# A nanobody against an ACT domain

A glutamate sits beside an arginine on a helix of the target, an ACT domain-containing protein from Hyphomicrobiales. The binder is a nanobody with three variable loops, CDR1 to CDR3. All structures and outcomes here are computed, and none is measured in an assay.

Target sequence: MTNLAQPFVLTLTCDDRAGIVAAVTSQLHVLDTNIVESNQYWDRATNCFFMRIAFTPSGETSADRIERGLAPVLGQFEMQGRLIDCRKVTS

Starting nanobody: QVQLQESGGGLVQAGGSLRLSCAVSGITISETNNYWYRQAPGKQRELVAIILTDGGTNYADSAKGRFTISRDNTKNTVYLQMDNLKPEDTAVYYCNAARNLTQYWGQGTQVTVSS

Predicted starting complex, target first:
């Protein structure tokens, strides 16, 4: 098992529609991040899409830069989201 | 609990102005990036305006020169001043606050611009 330095965990939810995964991962690539884990779930009963992505930056970046870069995608797909810095999790 | 409450929407004639407010509780807005989005019927939600923790602003092309995002840290409130409104600005407007990439959304306020 490999320990990852300074991972972020992004969780997203919205109504299911085509193109969500591609849009999110493409934007993370533009932000120069390395995706470590990606899990997606569709709840057919509620038509909800849920996505959880663990990733690390490959260069200098910040939570603010990641958030700004994702804002257009969050709006495009009407997402609710949360980003967690796993090195600072206290709960 | 974090809450965002939009207000100030309504019906206005083309060329008119509205000022939207987003009252925030549960977090301090000076420590957040703040956004306004809008969604017209049958369309995807689109980003309209950004104000960053350092005060920097950015606008969608459709809003530049007509819309101004601001905030009042003493009232913990974010504003969107919308001038020279056009029928295509008709939408539900949502405020958003984000801290450390944790996102909080308001319920939305309707803006309707008649021709």
């Amino acid at each position: 098992m490999t320990n990852l330095a300074q991972p972020f965990v992004l969780t997203l939810t919205c109504d299911d529609r085509a193109g969500i995964v591609a849009a999110v991962t493409s934007q993370l690539h533009v932000l120069d991040t390395n995706i470590v884990e990606s899990n997606q779930y569709w709840d057919r009963a509620t038509n909800c899409f849920f996505m959880r992505i663990a990733f690390t930056p490959s260069g200098e970046t910040s939570a603010d830069r990641i958030e700004r870069g994702l804002a257009p995608v969050l709006g495009q797909f009407e997402m609710q989201g949360r980003l967690i810095d796993c090195r600072k999790v206290t709960s | 609990q974090v809450q965002l409450q939009e207000s100030g929407g309504g019906l206005v004639q083309a060329g008119g102005s509205l000022r939207l407010s987003c009252a925030v509780s549960g977090i301090t807005i000076s420590e957040t990036n703040n956004y306004w989005y809008r969604q017209a019927p049958g369309k995807q939600r689109e980003l309209v305006a950004i104000i960053l923790t350092d005060g920097g602003t950015n606008y969608a092309d459709s809003a530049k020169g007509r819309f101004t995002i601001s905030r009042d840290n003493t009232k913990n409130t974010v504003y969107l001043q919308m001038d020279n409104l056009k029928p295509e600005d008709t939408a539900v407007y949502y405020c958003n606050a984000a801290r450390n990439l944790t996102q909080y959304w308001g319920q939305g306020t309707q803006v309707t611009v008649s021709s």

Numbering runs sequentially along each chain and follows no antibody scheme. The glutamate and arginine are the target's Glu67 and Arg68. Every mutation is in the binder, and each step is compared with the parent sequence, the best design so far. The starting nanobody has no reliably predicted placement on the target.

## The loops and the target helix

Step 1, Leu52Tyr/Leu101Asn, ranks lower than the parent sequence. Neither design settles into a dependable pose, so contacts cannot explain the difference. The starting sequence stays.

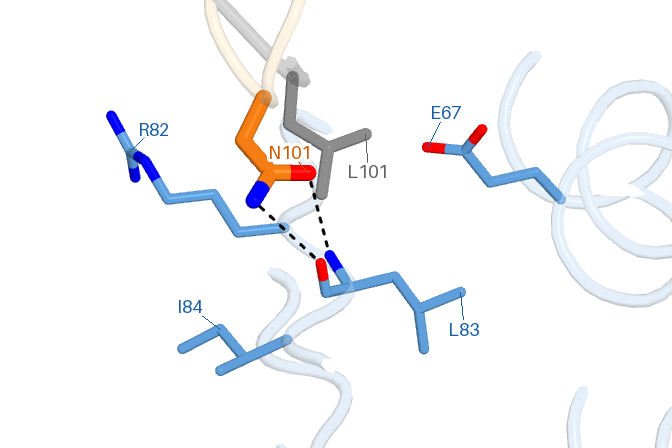
Leu101Asn near target Glu67, Arg82, Leu83 and Ile84, with the old binder laid onto the new pose; close-ups show old side chains in gray, new ones in orange and target residues in blue. These views use one predicted model apiece and draw its polar contacts as dashes; some don't hold up in repeat predictions, and the text doesn't count them.

Step 2, Ile29Ala/Leu52Thr, improves predicted binding and becomes the parent sequence. A pose emerges in which CDR2's Thr52 rests against target Arg68, while CDR1's Ala29 makes no lasting contact. The smaller, more polar threonine may suit this charged neighbor, though either mutation could be responsible.

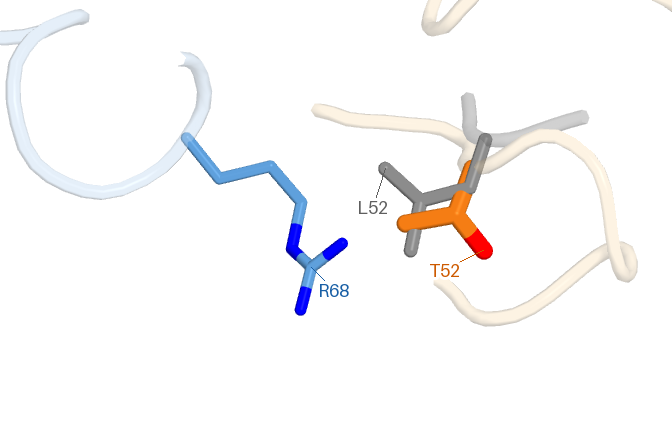
Leu52Thr beside target Arg68.

With Asn58Gln/Ala98Asn in step 3, predicted affinity increases greatly, and both mutations are kept. Gln58 brushes target Arg68, which Asn58 did not steadily reach, and Asn98 lies against target Glu67 as alanine did.

The larger changes are elsewhere. Binder Tyr37 meets target Ala71, binder Arg45 forms a salt bridge with Glu78, and binder Asn100 hydrogen-bonds to the Leu83 backbone, although binder Leu101 loses its backbone bond to Glu67. The pair appears to seat the whole nanobody better.

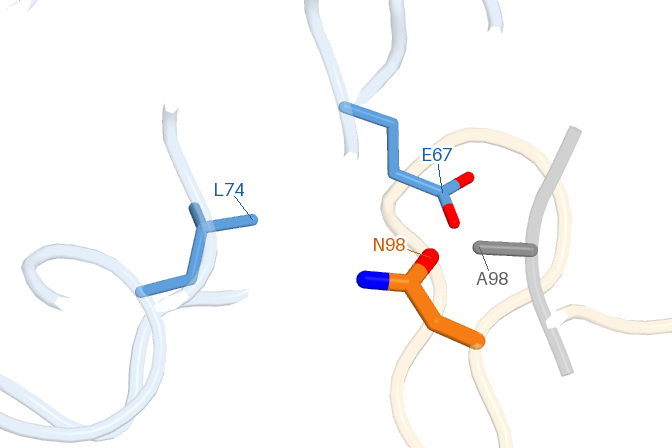
Ala98Asn with target Glu67 and Leu74.

## CDR3, Tyr35 and the surface around Glu67

Step 4, Asn100Pro/Gln103Ile, comes out behind in the prediction and is dropped. Proline retains a link to the target's Leu83 backbone but, lacking an amide hydrogen, cannot keep the backbone bond to Glu67. Ile103 packs against target Leu74 and Gly81 and makes a backbone bond to Gly81, but gives up glutamine's side-chain bonds to the Leu74 and Met79 backbones. The lost polar contacts probably outweigh the new ones.

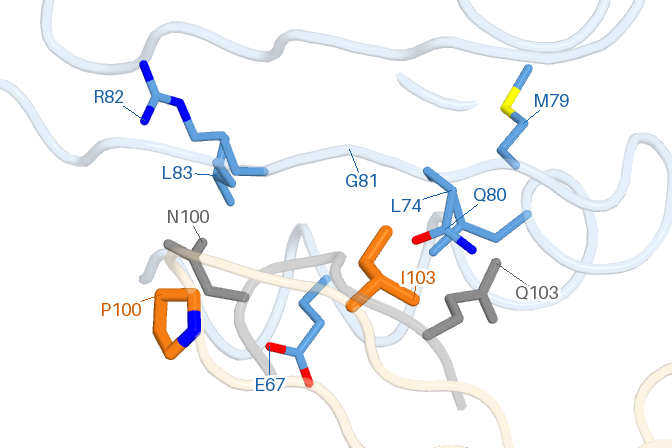
Asn100Pro/Gln103Ile with target Glu67, Leu74 and Met79 through Leu83.

In step 5, Thr52Ile/Asn98Val sharply reduces predicted binding and is discarded. The parent's Thr52 grazes target Arg68 and its Asn98 lies against Glu67, whereas the variant has no reliable pose. Putting hydrocarbon in place of polar groups beside these charges is a plausible cause.

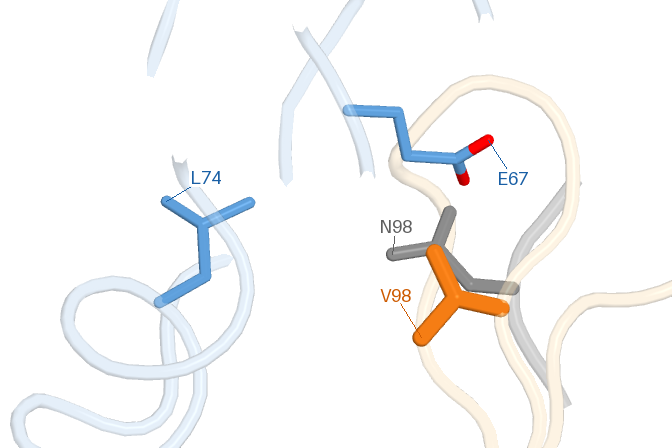
Asn98Val with target Glu67 and Leu74.

Step 6, Tyr35Arg/Thr102Pro, ranks far lower, leaving the parent in place. Binder Tyr35 normally hydrogen-bonds to target Glu67 and covers Ala71, while Thr102 skims Gln80 and Gly81. The variant cannot be placed with confidence. Arginine could in principle pair with glutamate, but it lacks tyrosine's ring, and proline may also distort CDR3.

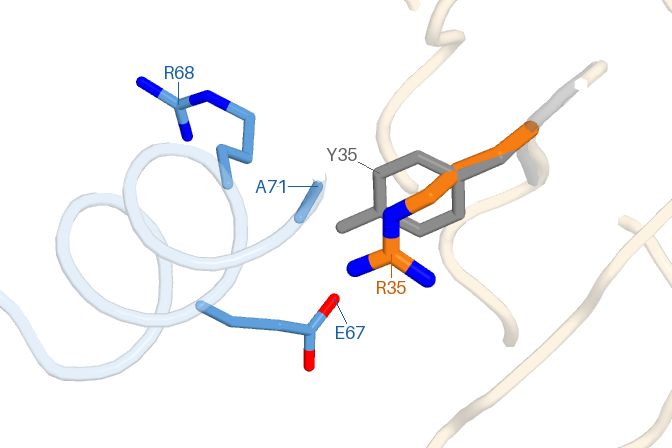
Tyr35Arg near target Glu67, Arg68 and Ala71, with the variant laid onto the earlier design's pose.

Step 7, Ile50Tyr/Asn100Phe, leaves predicted binding essentially unchanged and is not adopted. Tyr50 leans on target Arg68 as isoleucine did. Phe100 packs against target Ala63 and Asp64 and has backbone bonds to Glu67 and Leu83, while binder Arg45 loses its salt bridge. Gains and losses seem to balance, and position 100 may matter mostly for its main chain.

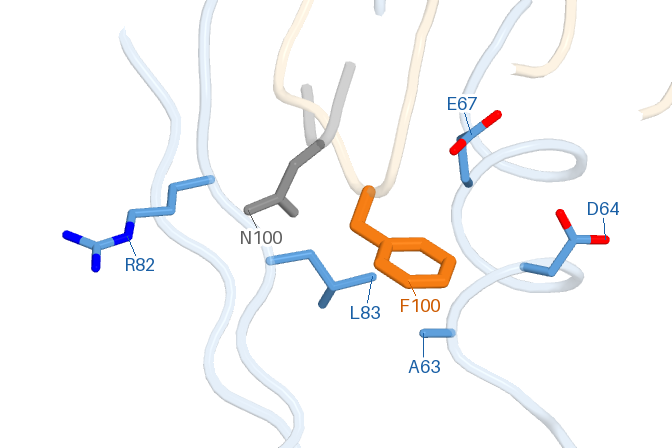
Asn100Phe with target Ala63, Asp64, Glu67, Arg82 and Leu83.

Predicted affinity decreases with Tyr35Phe/Arg99Phe in step 8, so the parent stands. Phe35 still covers target Ala71 and reaches Gly75, but has no hydroxyl to offer Glu67. Phe99 loses arginine's faint contact with Glu67, and binder Asn33 loses its hydrogen bonds to Asp64 and Glu67. The ring alone seems to preserve packing without the polar network, although the second mutation may share the cost.

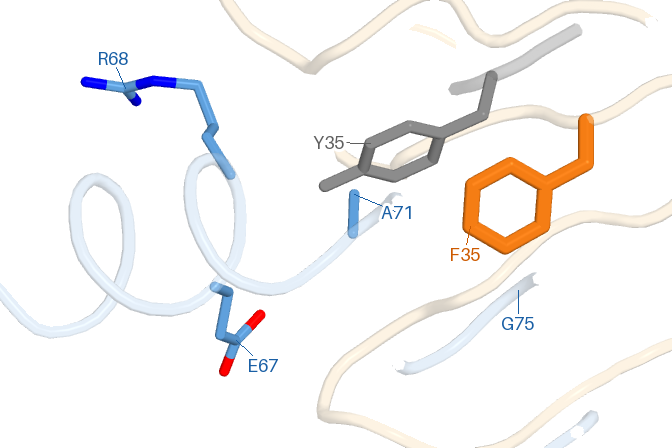
Tyr35Phe with target Glu67, Arg68, Ala71 and Gly75.

Step 9, Asn98Leu/Leu101Ile, comes out far behind in the prediction and is set aside. Leu98 still touches target Glu67, and Ile101 covers the same patch as leucine: Glu67, Leu74, Gly81, Arg82 and Leu83. However, position 101 trades a backbone bond to Gly81 for one to Glu67, binder Tyr35 loses its bond to Glu67, and binder Ile50 leaves Arg68. Even modest changes of shape in CDR3 may shift the rest of the interface.

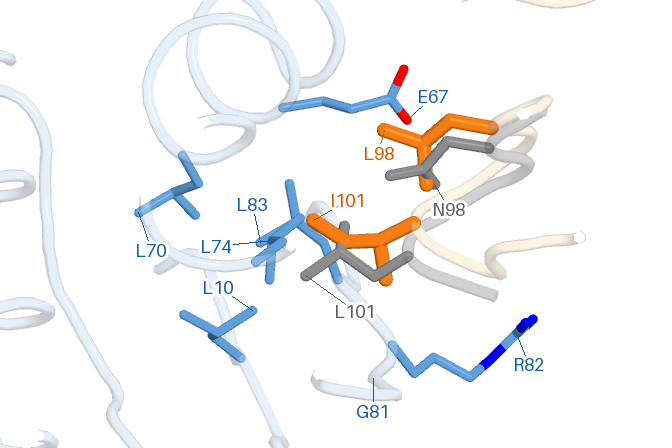
Asn98Leu/Leu101Ile with target residues including Glu67, Leu74 and Gly81 through Leu83.

Tyr35Gln/Asn98Gln, step 10, greatly reduces predicted binding and is not kept. Both original residues contact target Glu67, and without them no dependable pose remains. Glutamine can donate hydrogen bonds, so polarity alone is apparently insufficient. The ring at 35, the shorter reach at 98, or both may matter.

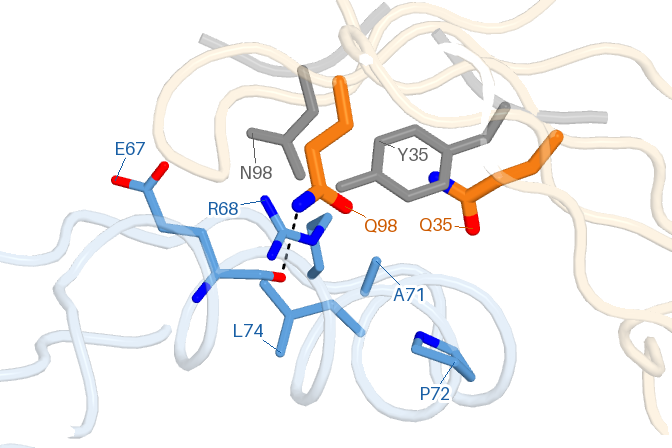
Tyr35Gln/Asn98Gln with target Glu67, Arg68, Ala71, Pro72 and Leu74.

Step 11, Asn100Phe/Leu101Asn, ranks far below the parent, which is retained. The pose becomes uncertain. Since Phe100 is tolerated in step 7, Asn101 is the likelier cause: a small polar amide is a poor substitute for leucine against the target's nonpolar Leu74 and Leu83.

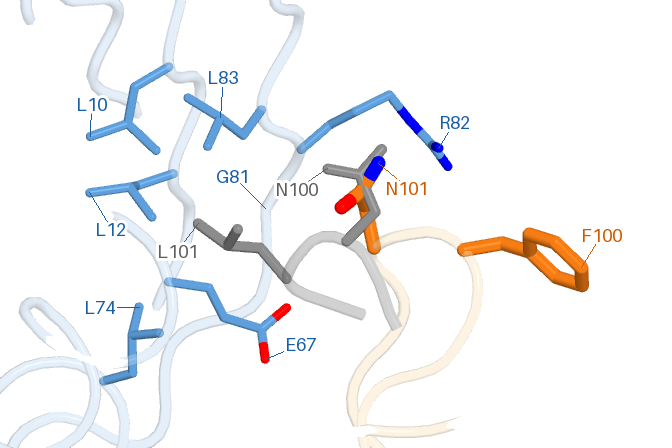
Asn100Phe/Leu101Asn near target residues including Glu67, Leu74 and Leu83, with the variant laid onto the earlier design's pose.

For step 12, Tyr35Trp/Gln103Asn, predicted affinity decreases steeply, and the parent stays. Trp35 keeps no steady contact where tyrosine held target Glu67 and Ala71, and binder Asn33 loses its bond to Asp64. The shorter Asn103 still bonds to target Met79 and Gln80 but no longer to Leu74. An aromatic ring at 35 is seemingly not enough if its size and donor position differ.

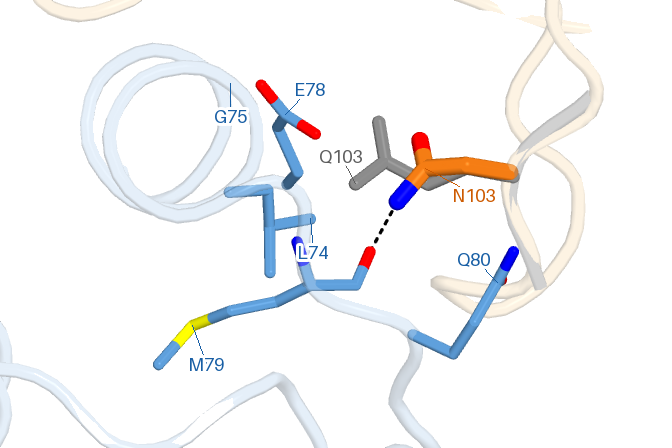
Gln103Asn with target Leu74, Gly75, Glu78, Met79 and Gln80.

Step 13, Tyr35Asp/Gln103Glu, also falls far behind in the prediction and is dropped. No reliable pose is found. In the parent's arrangement, Asp35 would face the like charge of target Glu67, and a charged Glu103 could not donate hydrogen bonds to the Leu74 and Met79 backbones. Either could be costly.

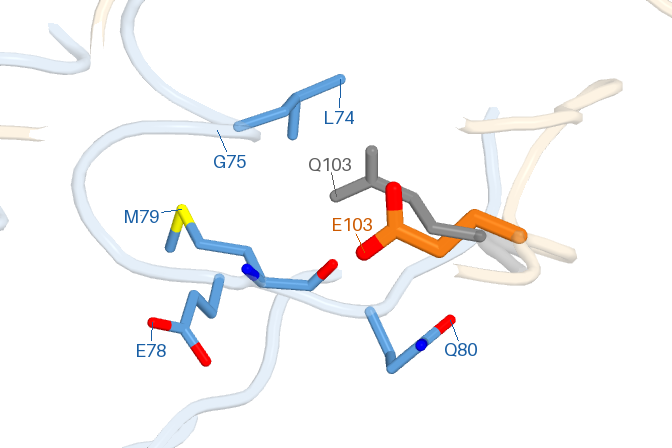
Gln103Glu near target Leu74, Gly75 and Glu78 through Gln80, with the variant laid onto the earlier design's pose.

With Arg99Gly/Asn100Glu in step 14, predicted binding is strongly reduced, and the parent is unchanged. Neither new residue holds a contact, so position 100's bonds to target Glu67 and Leu83 disappear, and binder Leu101 leaves Gly81. Removing a positive charge and adding a negative one near Glu67 probably disfavors the loop's approach, and glycine may loosen it further.

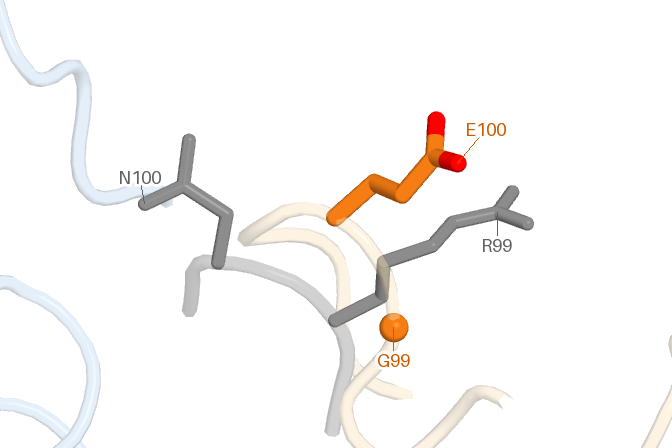
Arg99Gly/Asn100Glu, with the old binder laid onto the new pose and no target residue close enough to draw.

## CDR1, CDR2 and their neighbors across the interface

Step 15, Thr32Tyr/Thr53Gly, comes out ahead in the prediction and becomes the parent sequence. Neither position steadily touches the target, before or after. Binder Arg45 and Asn100 gain backbone-to-backbone bonds with target Gln76 and Leu83, respectively. Meanwhile, the Asn100 side chain releases Leu83, Leu101 loses its bond to Gly81, and Gln103 loses its bond to Leu74. These exchanges do not clearly explain the gain, which may arise indirectly from loop shape.

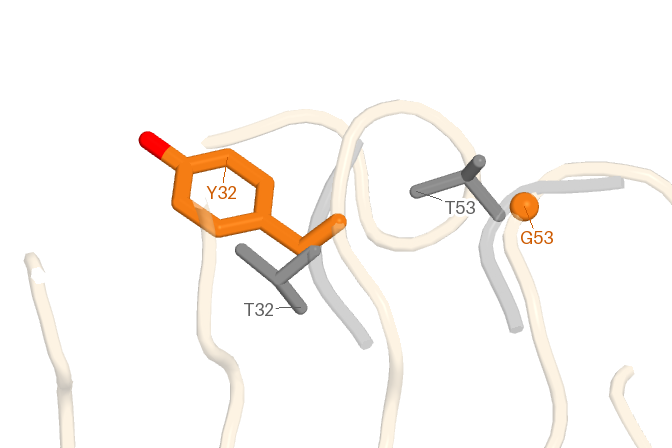
Thr32Tyr/Thr53Gly, with no target residue close enough to draw.

Step 16, Leu101Arg/Gln103Val, ranks far lower than this new parent and is discarded. Where leucine packs against target Glu67, Leu74, Gly81 and Arg82, arginine only skims Gly81 through Ile84. Val103 brushes Gln80 and Gly81 but cannot make glutamine's bond to the Met79 backbone. A long, charged side chain at 101 seems ill suited to this partly nonpolar patch.

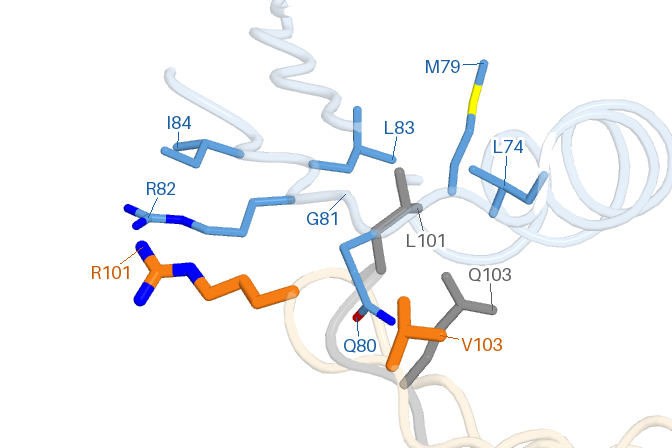
Leu101Arg/Gln103Val with target Leu74 and Met79 through Ile84.

Predicted binding is about the same after step 17, Ile50Trp/Gln58Trp, which is not carried forward. Trp50 takes over isoleucine's packing against target Arg68, and binder Thr52 joins it. Trp58 has no steady contact, forfeiting the hydrogen bond that Gln58 makes to Arg68 in the current parent. As in step 7, this edge appears to have room for a large ring without a net benefit.

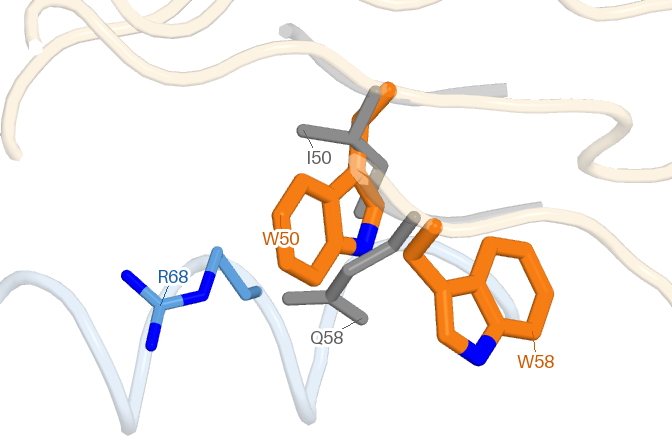
Ile50Trp/Gln58Trp beside target Arg68.

In step 18, Tyr35Gln/Leu101Ile causes a large decrease in predicted affinity, so the parent remains. The mutations alter two binder residues that contact target Glu67, and the pose is no longer dependable. Each has appeared in another poorly ranked pair, but neither is tested alone, so their shares are unknown.

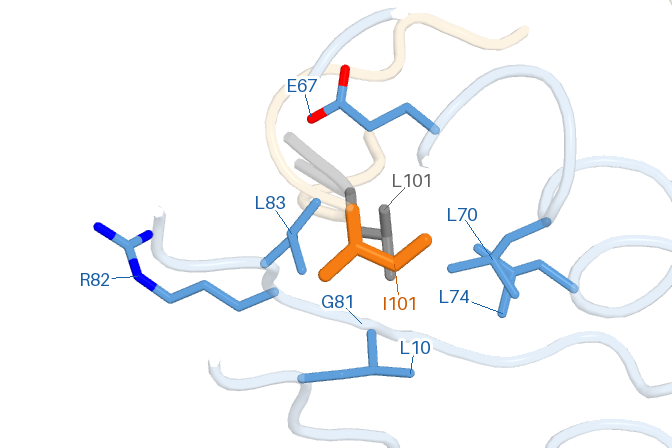
Leu101Ile with target residues including Glu67, Leu74 and Gly81 through Leu83.

Step 19, Asn98Ala/Gln103His, comes out far behind in the prediction and is not kept. Ala98 only grazes target Glu67, and His103 packs against Leu74 instead of bonding to the Met79 backbone. The backbones of binder Arg99 and Leu101 gain bonds to Glu67, but Tyr35 loses its own, and Arg45 leaves Glu78. Together with step 3, this suggests that Asn98 helps organize the interface.

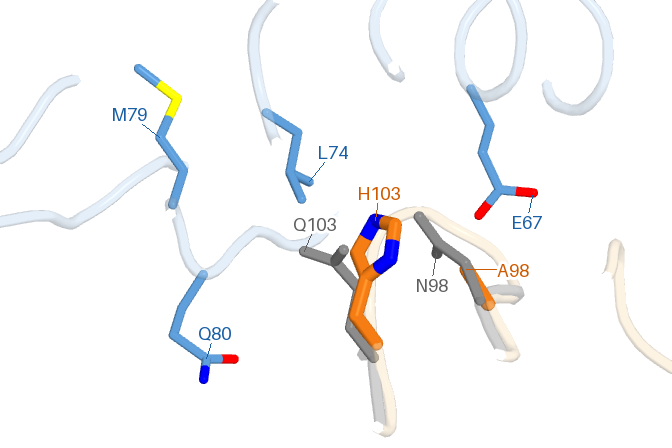
Asn98Ala/Gln103His with target Glu67, Leu74, Met79 and Gln80.

## The complete interface

The best design is the product of step 15, carrying Ile29Ala/Thr32Tyr/Leu52Thr/Thr53Gly/Asn58Gln/Ala98Asn. It ranks far higher than the starting nanobody and has a confidently predicted interface.

Final nanobody: QVQLQESGGGLVQAGGSLRLSCAVSGITASEYNNYWYRQAPGKQRELVAIITGDGGTQYADSAKGRFTISRDNTKNTVYLQMDNLKPEDTAVYYCNANRNLTQYWGQGTQVTVSS

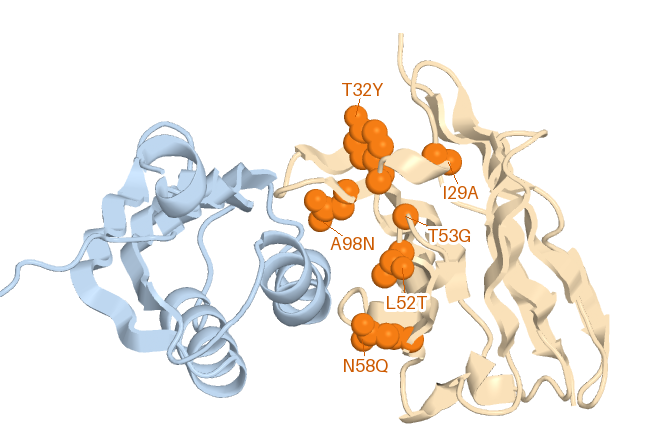
The whole final complex, with the target in pale blue, the binder in pale orange and side chains that differ from the start as orange spheres.

The predictions favor a binder that surrounds target Glu67 with neutral hydrogen-bond donors and close packing. Binder Tyr35 supplies a hydroxyl for that glutamate and a ring for Ala71, Asn33 bridges Asp64 and Glu67, and the compact, polar Asn98 lies alongside. In CDR3, position 100 needs a backbone free to bond to target Glu67 and Leu83, position 101 favors leucine against Leu74 and the Gly81–Arg82 strand, and position 103 favors glutamine reaching the Met79 backbone.

The binder's framework extends the contact, with Tyr37 and Leu47 against target Ala71, Pro72 and Gly75, and Gln44 and Arg45 at Gln76 and Glu78. Binder positions 50 and 58, beside target Arg68, are more permissive.

Because all mutations come in pairs, preferences at single positions remain inferences. With that limit, the predictions argue against acidic side chains near Glu67, proline at 100, polar or charged residues at 101, and even conservative replacements of Tyr35, Asn98, Leu101 or Gln103.